The target was a DUF7344 domain-containing protein from an unclassified Haladaptatus.

Target sequence: MSSDFTGVPGANSKNDDVHSDDLDAMMAVLADYRRRYVLYHLRNCETPVEREELADRIIDWDDRTTEHDKPDVLTELHHKHIPKLEEAGIIERDGERVLLDESDVPITSYLDLIRELEPSTSF

Starting minibinder sequence: LSAERLRELIRELRRESPEIARYFSVEVLEIVIEMLFREMERAGRRSPAAVRDAALRLLTKFAELYREQKRARAQ

The predicted pose of the binder on its target:
Amino acid sequence: MSSDFTGVPGANSKNDDVHSDDLDAMMAVLADYRRRYVLYHLRNCETPVEREELADRIIDWDDRTTEHDKPDVLTELHHKHIPKLEEAGIIERDGERVLLDESDVPITSYLDLIRELEPSTSF
Amino acid sequence: LSAERLRELIRELRRESPEIARYFSVEVLEIVIEMLFREMERAGRRSPAAVRDAALRLLTKFAELYREQKRARAQ
């Protein structure tokens, strides 16, 4: 919230050099595999999704995580992943649930590019 | 992956691609290289060259998609 308006030159153009900052931030968001799993699941859902359901999907898809880890996964979702996704404008909250918001950032296209790195193809 | 090797890979990526140097911070490049190293190690085979090539490919595709989306919105 540092510079609200006149701090950005870019009159009359959509060329904002800050766009490199946008792409940089998006890559940082997608570099975490659990955040990618959250996004893959949200992409497949038509209605807002509970945090517990997101944790279940992470546990199902991550061979490094078990059901006994669920409280930690929920904590990580609540304190780390959901806030980062929301700050990036990629999701929005509906009470305790979340859903994709692609109005500003078409994250699905970028997610498809990084999908090649995943060990599973069921996303 | 040693810190010296990581810095060398970052310099190589930035030298090979002006777009990567323009669009991505050193911090993000570190995160991406470390992510790719981990994921490719889990896949059974890794080399510095393979990690570099994967990073170059991924980041270049991201930059290309970003430019295409900017162009589409300019219309």

All structures here were generated by computer, and their effects on binding were predicted rather than measured.

## Tyr23Thr and Phe24Met

The first mutant combined Tyr23Thr in the binder's helix 2 with Phe24Met in the following loop, and predicted affinity fell sharply. Tyr23 had rested against the target's Ser20 and Leu23, whereas threonine found no stable partner. Met24 kept phenylalanine's contact with target Leu23 but not with Met27, and the backbone hydrogen bond between binder Ser25 and target Asp24 disappeared. Neither mutation could be blamed alone. The starting design remained the template, the best design so far and the basis for the next mutant.

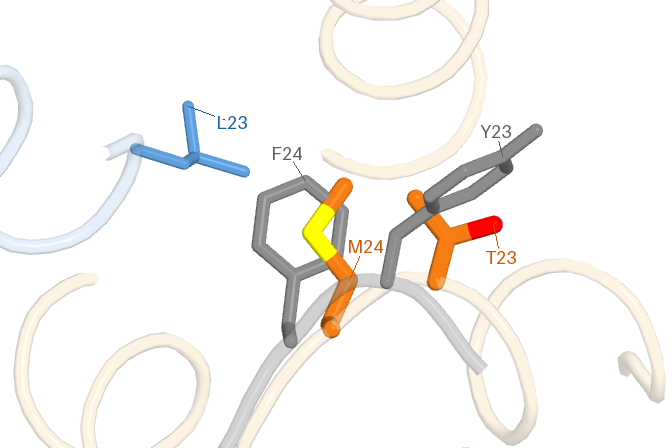
Tyr23Thr and Phe24Met near target Leu23, with the old binder laid onto the new pose, old side chains in gray, new ones in orange and the target in blue. Only one of the repeated predictions is pictured each time, with dashes for its possible hydrogen bonds; the discussion ignores those that don't recur across predictions.

## Glu39Ile

Glu39Ile, in helix 3, was predicted to strengthen binding. The glutamate had formed a salt bridge with target Arg36, while isoleucine nestled against Arg36, Leu117 and Glu118. Binder Met35 also gained contact with that arginine, although some polar links around helix 2 and the loop were lost. Charged side chains have hydrocarbon stems, and covering these along with a leucine may have been worth more than the salt bridge. This mutant became the template.

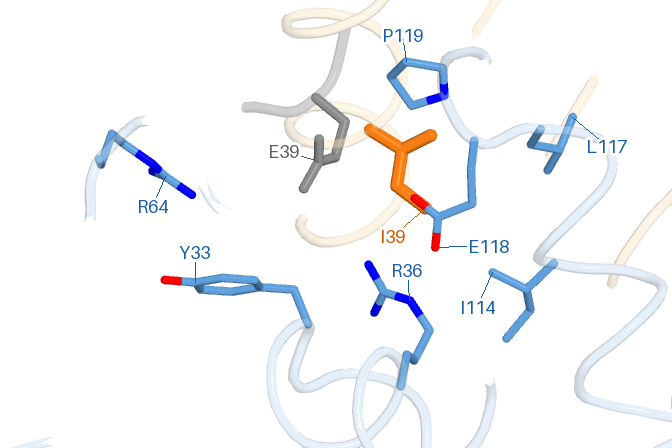
Glu39Ile among target residues including Arg36, Leu117 and Glu118.

## Lys70Arg

Lys70Arg, in helix 4, left predicted affinity about where it was. Neither side chain held a consistent contact with the target, so exchanging one positive charge for another probably had little to act on. The template kept its lysine.

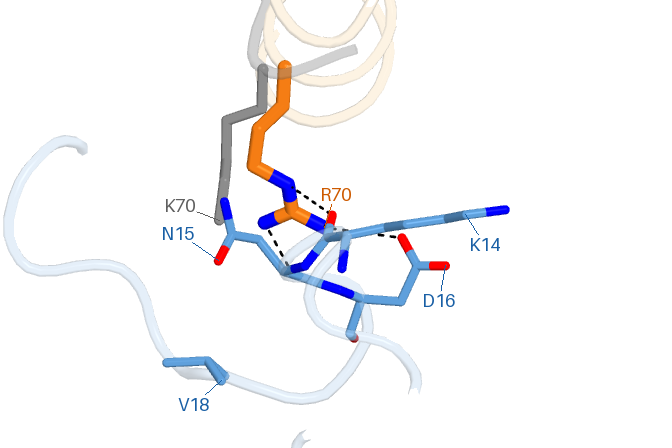
Lys70Arg with target Lys14, Asn15, Asp16 and Val18.

## Phe24Met and Arg38Glu

Pairing Phe24Met in the loop with Arg38Glu in helix 3 gave a mutant that scored above the template. Here Phe24 had touched only the target's Leu23, and the flexible methionine reached both Leu23 and Met27. Arg38 had lacked a regular partner, but reversing its charge produced a salt bridge with target Arg64. The backbone hydrogen bond between binder Ser25 and target Asp24 also returned.

Either mutation could have supplied the gain, and both were carried forward alongside Ile39. Methionine at 24 had now appeared in a losing pair and a winning one, a reason to be wary of judging a mutation from a double mutant.

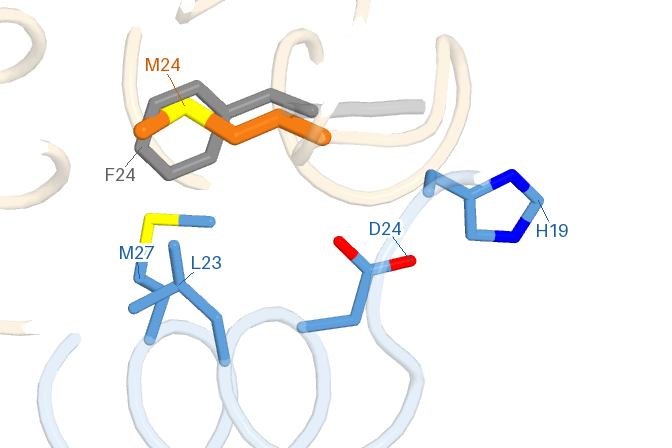
Phe24Met beside target His19, Leu23, Asp24 and Met27.

## Phe62Leu

The predicted effect of Phe62Leu, in helix 4, was negative. The phenylalanine ring had sat within a hydrophobic patch formed by target Met27, Tyr110, Leu113 and Ile114. Leucine no longer reached Ile114, and binder Met24 and Ser25 lost contacts too. It had suitable chemistry but apparently too little reach to span the patch, so Phe62 stayed.

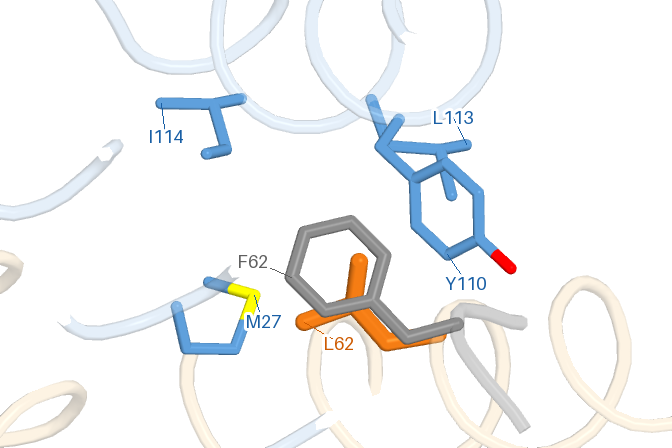
Phe62Leu with target Met27, Tyr110, Leu113 and Ile114.

## Met24Trp and Val28Lys

Met24Trp in the loop and Val28Lys in helix 3 were together predicted to weaken binding. Tryptophan met the same target residues as methionine, Leu23 and Met27. Lysine stayed against target Asp24 but gave up valine's contacts with Met27 and Ala28, while binder Ser25 lost its hydrogen bonding to Asp24. A long, charged side chain may have fitted this partly nonpolar spot poorly, though the bulky tryptophan could also have disturbed the loop. Neither was kept.

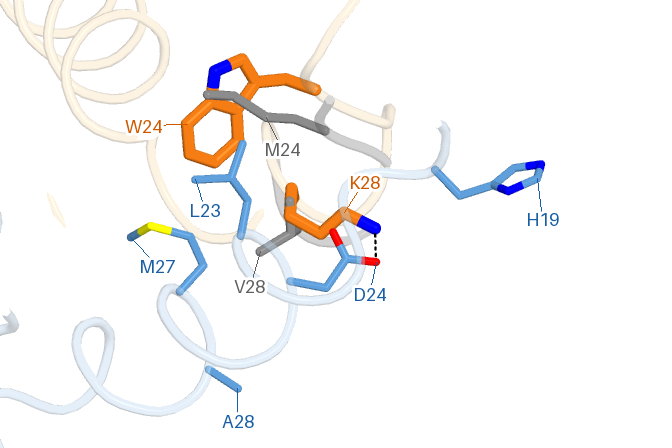
Met24Trp and Val28Lys near target Leu23, Asp24, Met27 and Ala28.

## Gln69His

With Gln69His in helix 4, the mutant scored about level with the template. Both side chains lay against target Pro106, but glutamine's hydrogen bond to Tyr110 gave way to one from histidine to the backbone of Asp104. The trade seemed to be an even one, and Gln69 was retained.

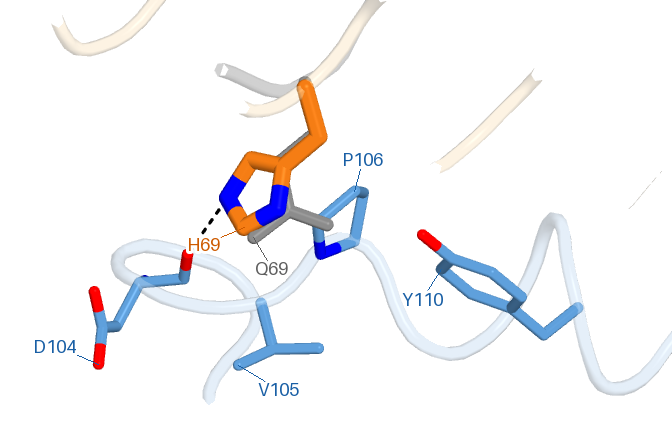
Gln69His beside target Asp104, Val105, Pro106 and Tyr110.

## Pro18Arg

Predicted affinity fell with Pro18Arg, in helix 2. Neither residue engaged the target consistently, so direct contacts did not explain the result. Farther away, binder Ser25 lost its backbone hydrogen bond with target Asp24, and binder Val28 left target Ala28. Proline's rigidity may have helped position the neighboring structure, and it stayed in the template.

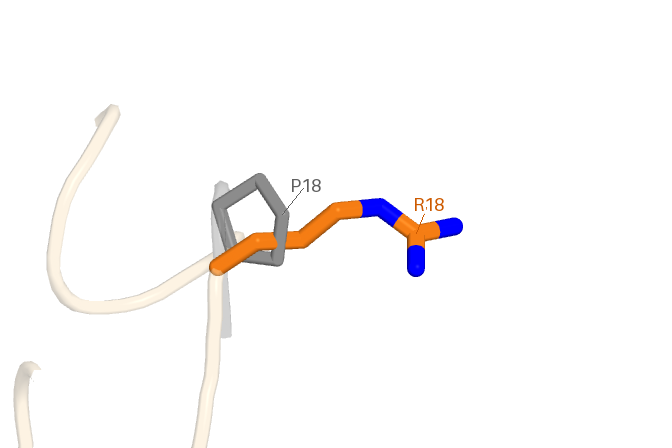
Pro18Arg, with no target residue close enough to be drawn.

## Ala43Gly

Ala43Gly, in helix 3, made no appreciable difference to predicted binding. Alanine only grazed target Pro119, as did glycine, suggesting that the methyl group contributed little to the interface. The mutation was not adopted.

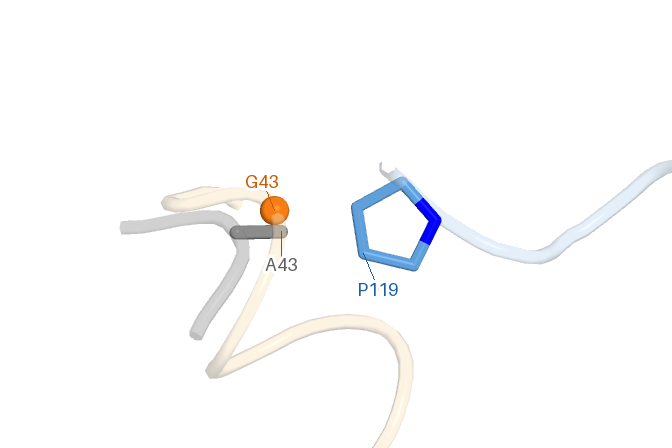
Ala43Gly next to target Pro119.

## Ser25Ala and Met35His

A mutant carrying Ser25Ala in the loop and Met35His in helix 3 scored far below the template. Alanine preserved the backbone hydrogen bond with target Asp24, but lost the bond made by serine's hydroxyl and the contact with His19. Met35 had stretched across target Ala31, Arg36 and Ile114, whereas the more polar histidine touched only Ala31. Both losses were plausible causes, and their shares could not be separated. The pair was dropped.

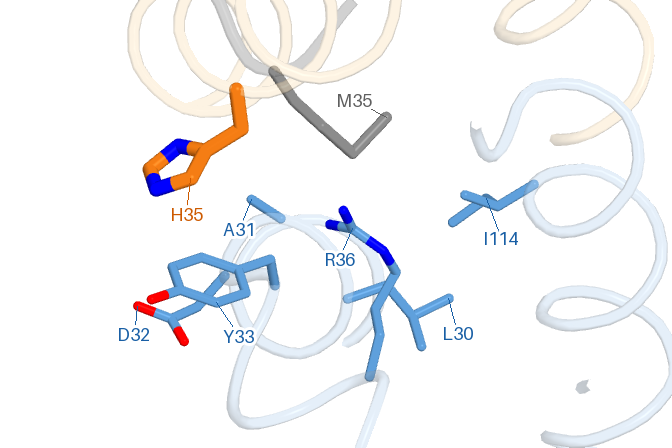
Met35His among target residues including Ala31, Arg36 and Ile114.

## Leu58Gly

Leu58Gly, in helix 4, was predicted to weaken binding greatly. Leucine had pressed against target Leu113 and Ile114, and glycine, with no side chain, merely brushed Leu113. Binder Met24, Ser25 and Val28 also lost contacts. The mutation probably left a gap in the hydrophobic center of the interface, and glycine's flexibility may have loosened the helix as well. Leu58 remained.

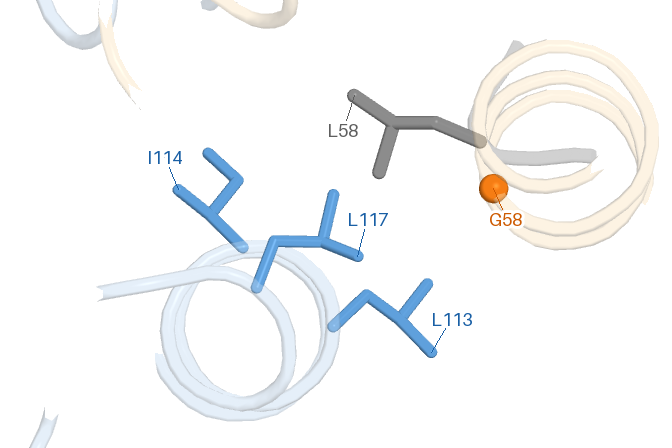
Leu58Gly facing target Leu113, Ile114 and Leu117.

## Phe62Trp

The predicted effect of Phe62Trp was roughly neutral. The larger ring held on to target Met27, Tyr110 and Ile114 and added a hydrogen bond to the backbone of Tyr110, but both it and binder Leu65 lost touch with target Leu113. Unlike leucine at this position, tryptophan still reached Ile114, which may be why it was tolerated. The template was unchanged.

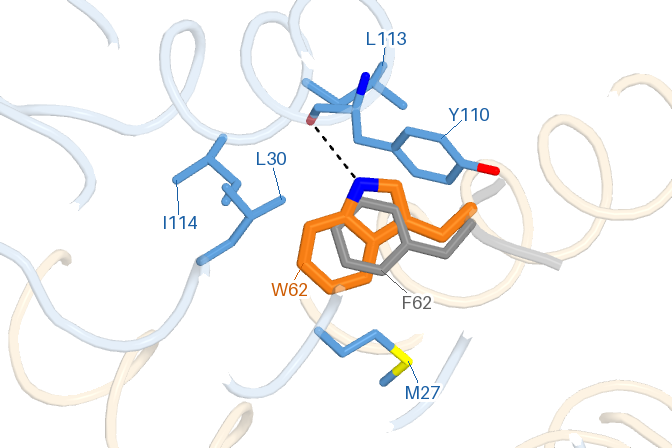
Phe62Trp with target Met27, Leu30, Tyr110, Leu113 and Ile114.

## Tyr23Ser

Predicted affinity held steady with Tyr23Ser, in helix 2. In this template, Tyr23 met target Ser20 through a hydrogen bond between their backbones, which serine made as well. The aromatic ring therefore seemed dispensable here, although that need not have been true in the starting design, where its contacts differed. Tyr23 was left in place.

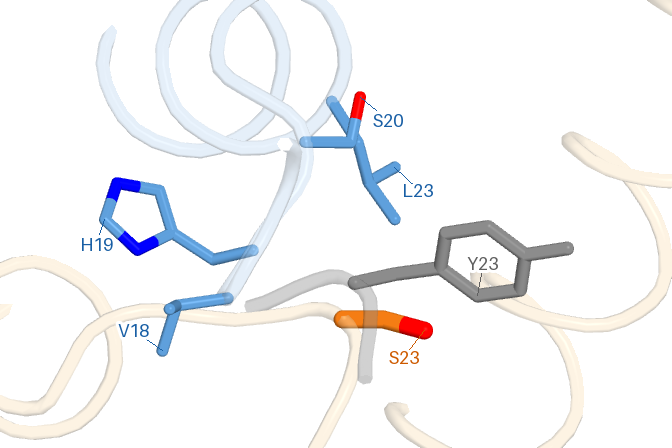
Tyr23Ser near target Val18, His19, Ser20 and Leu23.

## Ser25Val and Phe62Tyr

Combining Ser25Val in the loop with Phe62Tyr in helix 4 had a strongly negative predicted effect. Valine kept none of serine's contacts with target His19 and Asp24. Tyrosine left the target's Tyr110, Leu113 and Ile114, lying against Leu23 and Met27 and hydrogen bonding to Asp24, and the whole binder shifted on the target. The new hydroxyl may have favored a polar partner just as the loop released it, but neither mutation was tested alone. Both were discarded.

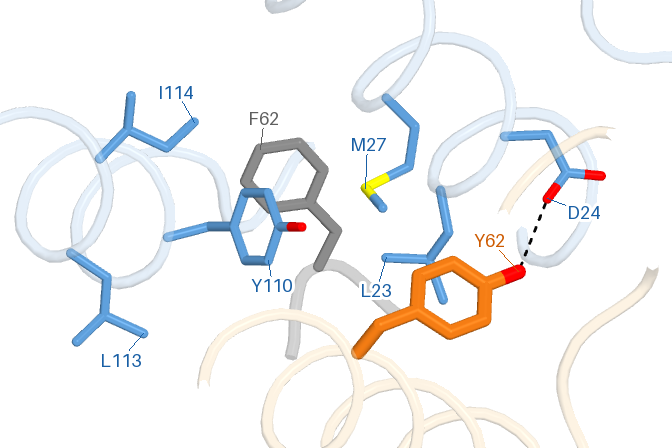
Phe62Tyr with target Leu23, Asp24, Met27, Tyr110, Leu113 and Ile114.

## Lys70Arg revisited

Lys70Arg came up again, now on the template containing Met24 and Glu38, and scored about the same as that template. This time the lysine had a salt bridge with target Asp22, which arginine exchanged for a hydrogen bond and close contact with His19. The alternatives appeared similar in value, and lysine stayed.

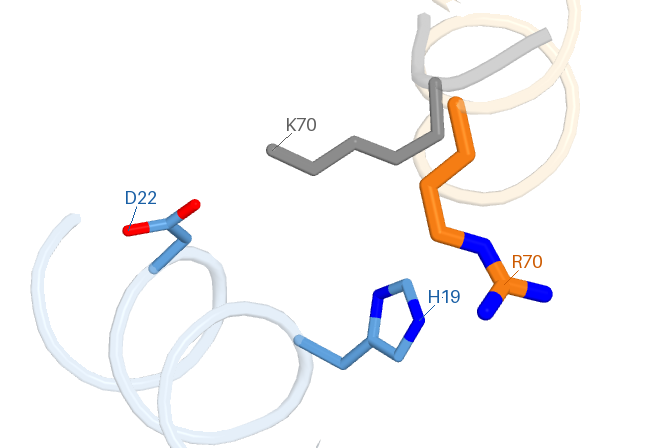
Lys70Arg beside target His19 and Asp22.

## Phe62Met

Phe62Met was predicted neither to strengthen nor to weaken binding noticeably. Methionine lost target Leu113 but maintained contact with Met27, Tyr110 and Ile114, much as tryptophan had. This suggested that a hydrophobic side chain long enough to reach Ile114 mattered more than an aromatic ring. The template kept phenylalanine.

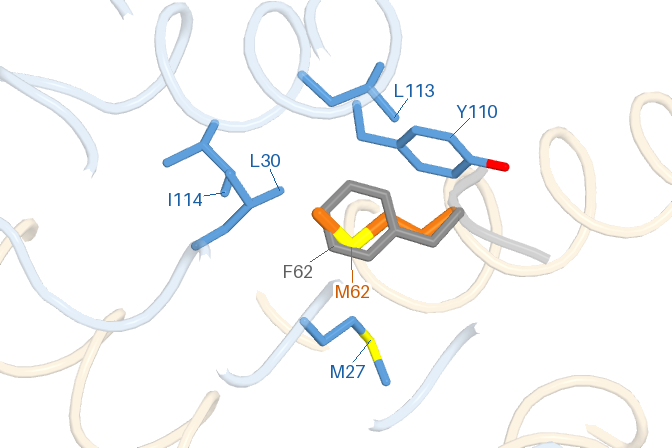
Phe62Met among target Met27, Leu30, Tyr110, Leu113 and Ile114.

## Leu36Arg

Leu36Arg, in helix 3, scored on a par with the template. Leucine had only skimmed target Leu117, while the longer arginine settled against it. Elsewhere, binder Ile31 and Glu38 gained contacts as Met24, Ser25 and Val28 lost some. These changes may have canceled out, and the mutation was not carried forward.

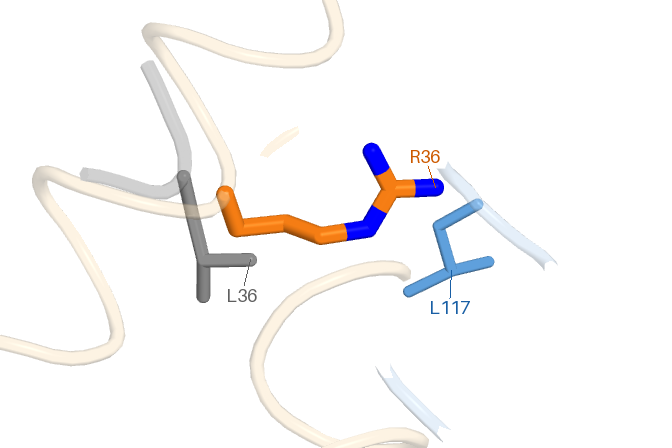
Leu36Arg next to target Leu117.

## What the predictions favor

The best design was the template carrying Phe24Met, Arg38Glu and Glu39Ile. It scored far above the starting design, and its interface was predicted with confidence.

Final sequence: LSAERLRELIRELRRESPEIARYMSVEVLEIVIEMLFEIMERAGRRSPAAVRDAALRLLTKFAELYREQKRARAQ

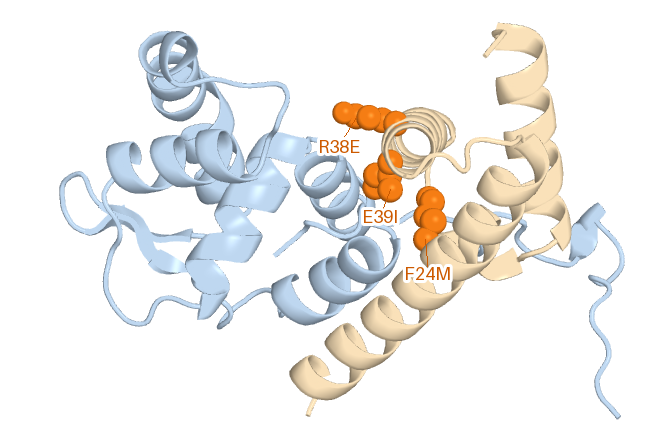
The final complex, with the target in pale blue, the binder in pale orange and the side chains changed by Phe24Met, Arg38Glu and Glu39Ile as orange spheres.

The predictions favored a hydrophobic center, with binder helices 3 and 4 covering the target's Met27, Ala31, Tyr110, Leu113 and Ile114. Binder Val28, Val32, Met35, Leu58, Phe62 and Leu65 supplied that surface, and the clearest evidence came from positions 58 and 62. Leucine was far preferable to glycine at 58. At 62, phenylalanine, tryptophan and methionine all reached target Ile114 and fared similarly, while leucine fell short.

Around this center, the models preferred nonpolar isoleucine to glutamate at binder position 39, against target Arg36, Leu117 and Glu118. They also favored, as a pair, a flexible Met24 beside target Leu23 and Met27 and an acidic Glu38 facing target Arg64. A small hydrogen bond donor at binder position 25 looked worth preserving for target Asp24, although that serine was only ever replaced in double mutants. Positions 23, 36, 43, 69 and 70 each accepted a substitution without clear gain or loss.

The changes to avoid, by these predictions, were stripping the side chain from position 58, shortening the reach of 62 and replacing Pro18 with arginine. Less directly, the double mutants argued against removing the hydroxyl at 25 or bringing charged or polar groups into the binder's hydrophobic face at 28, 35 and, in the case of tyrosine, 62.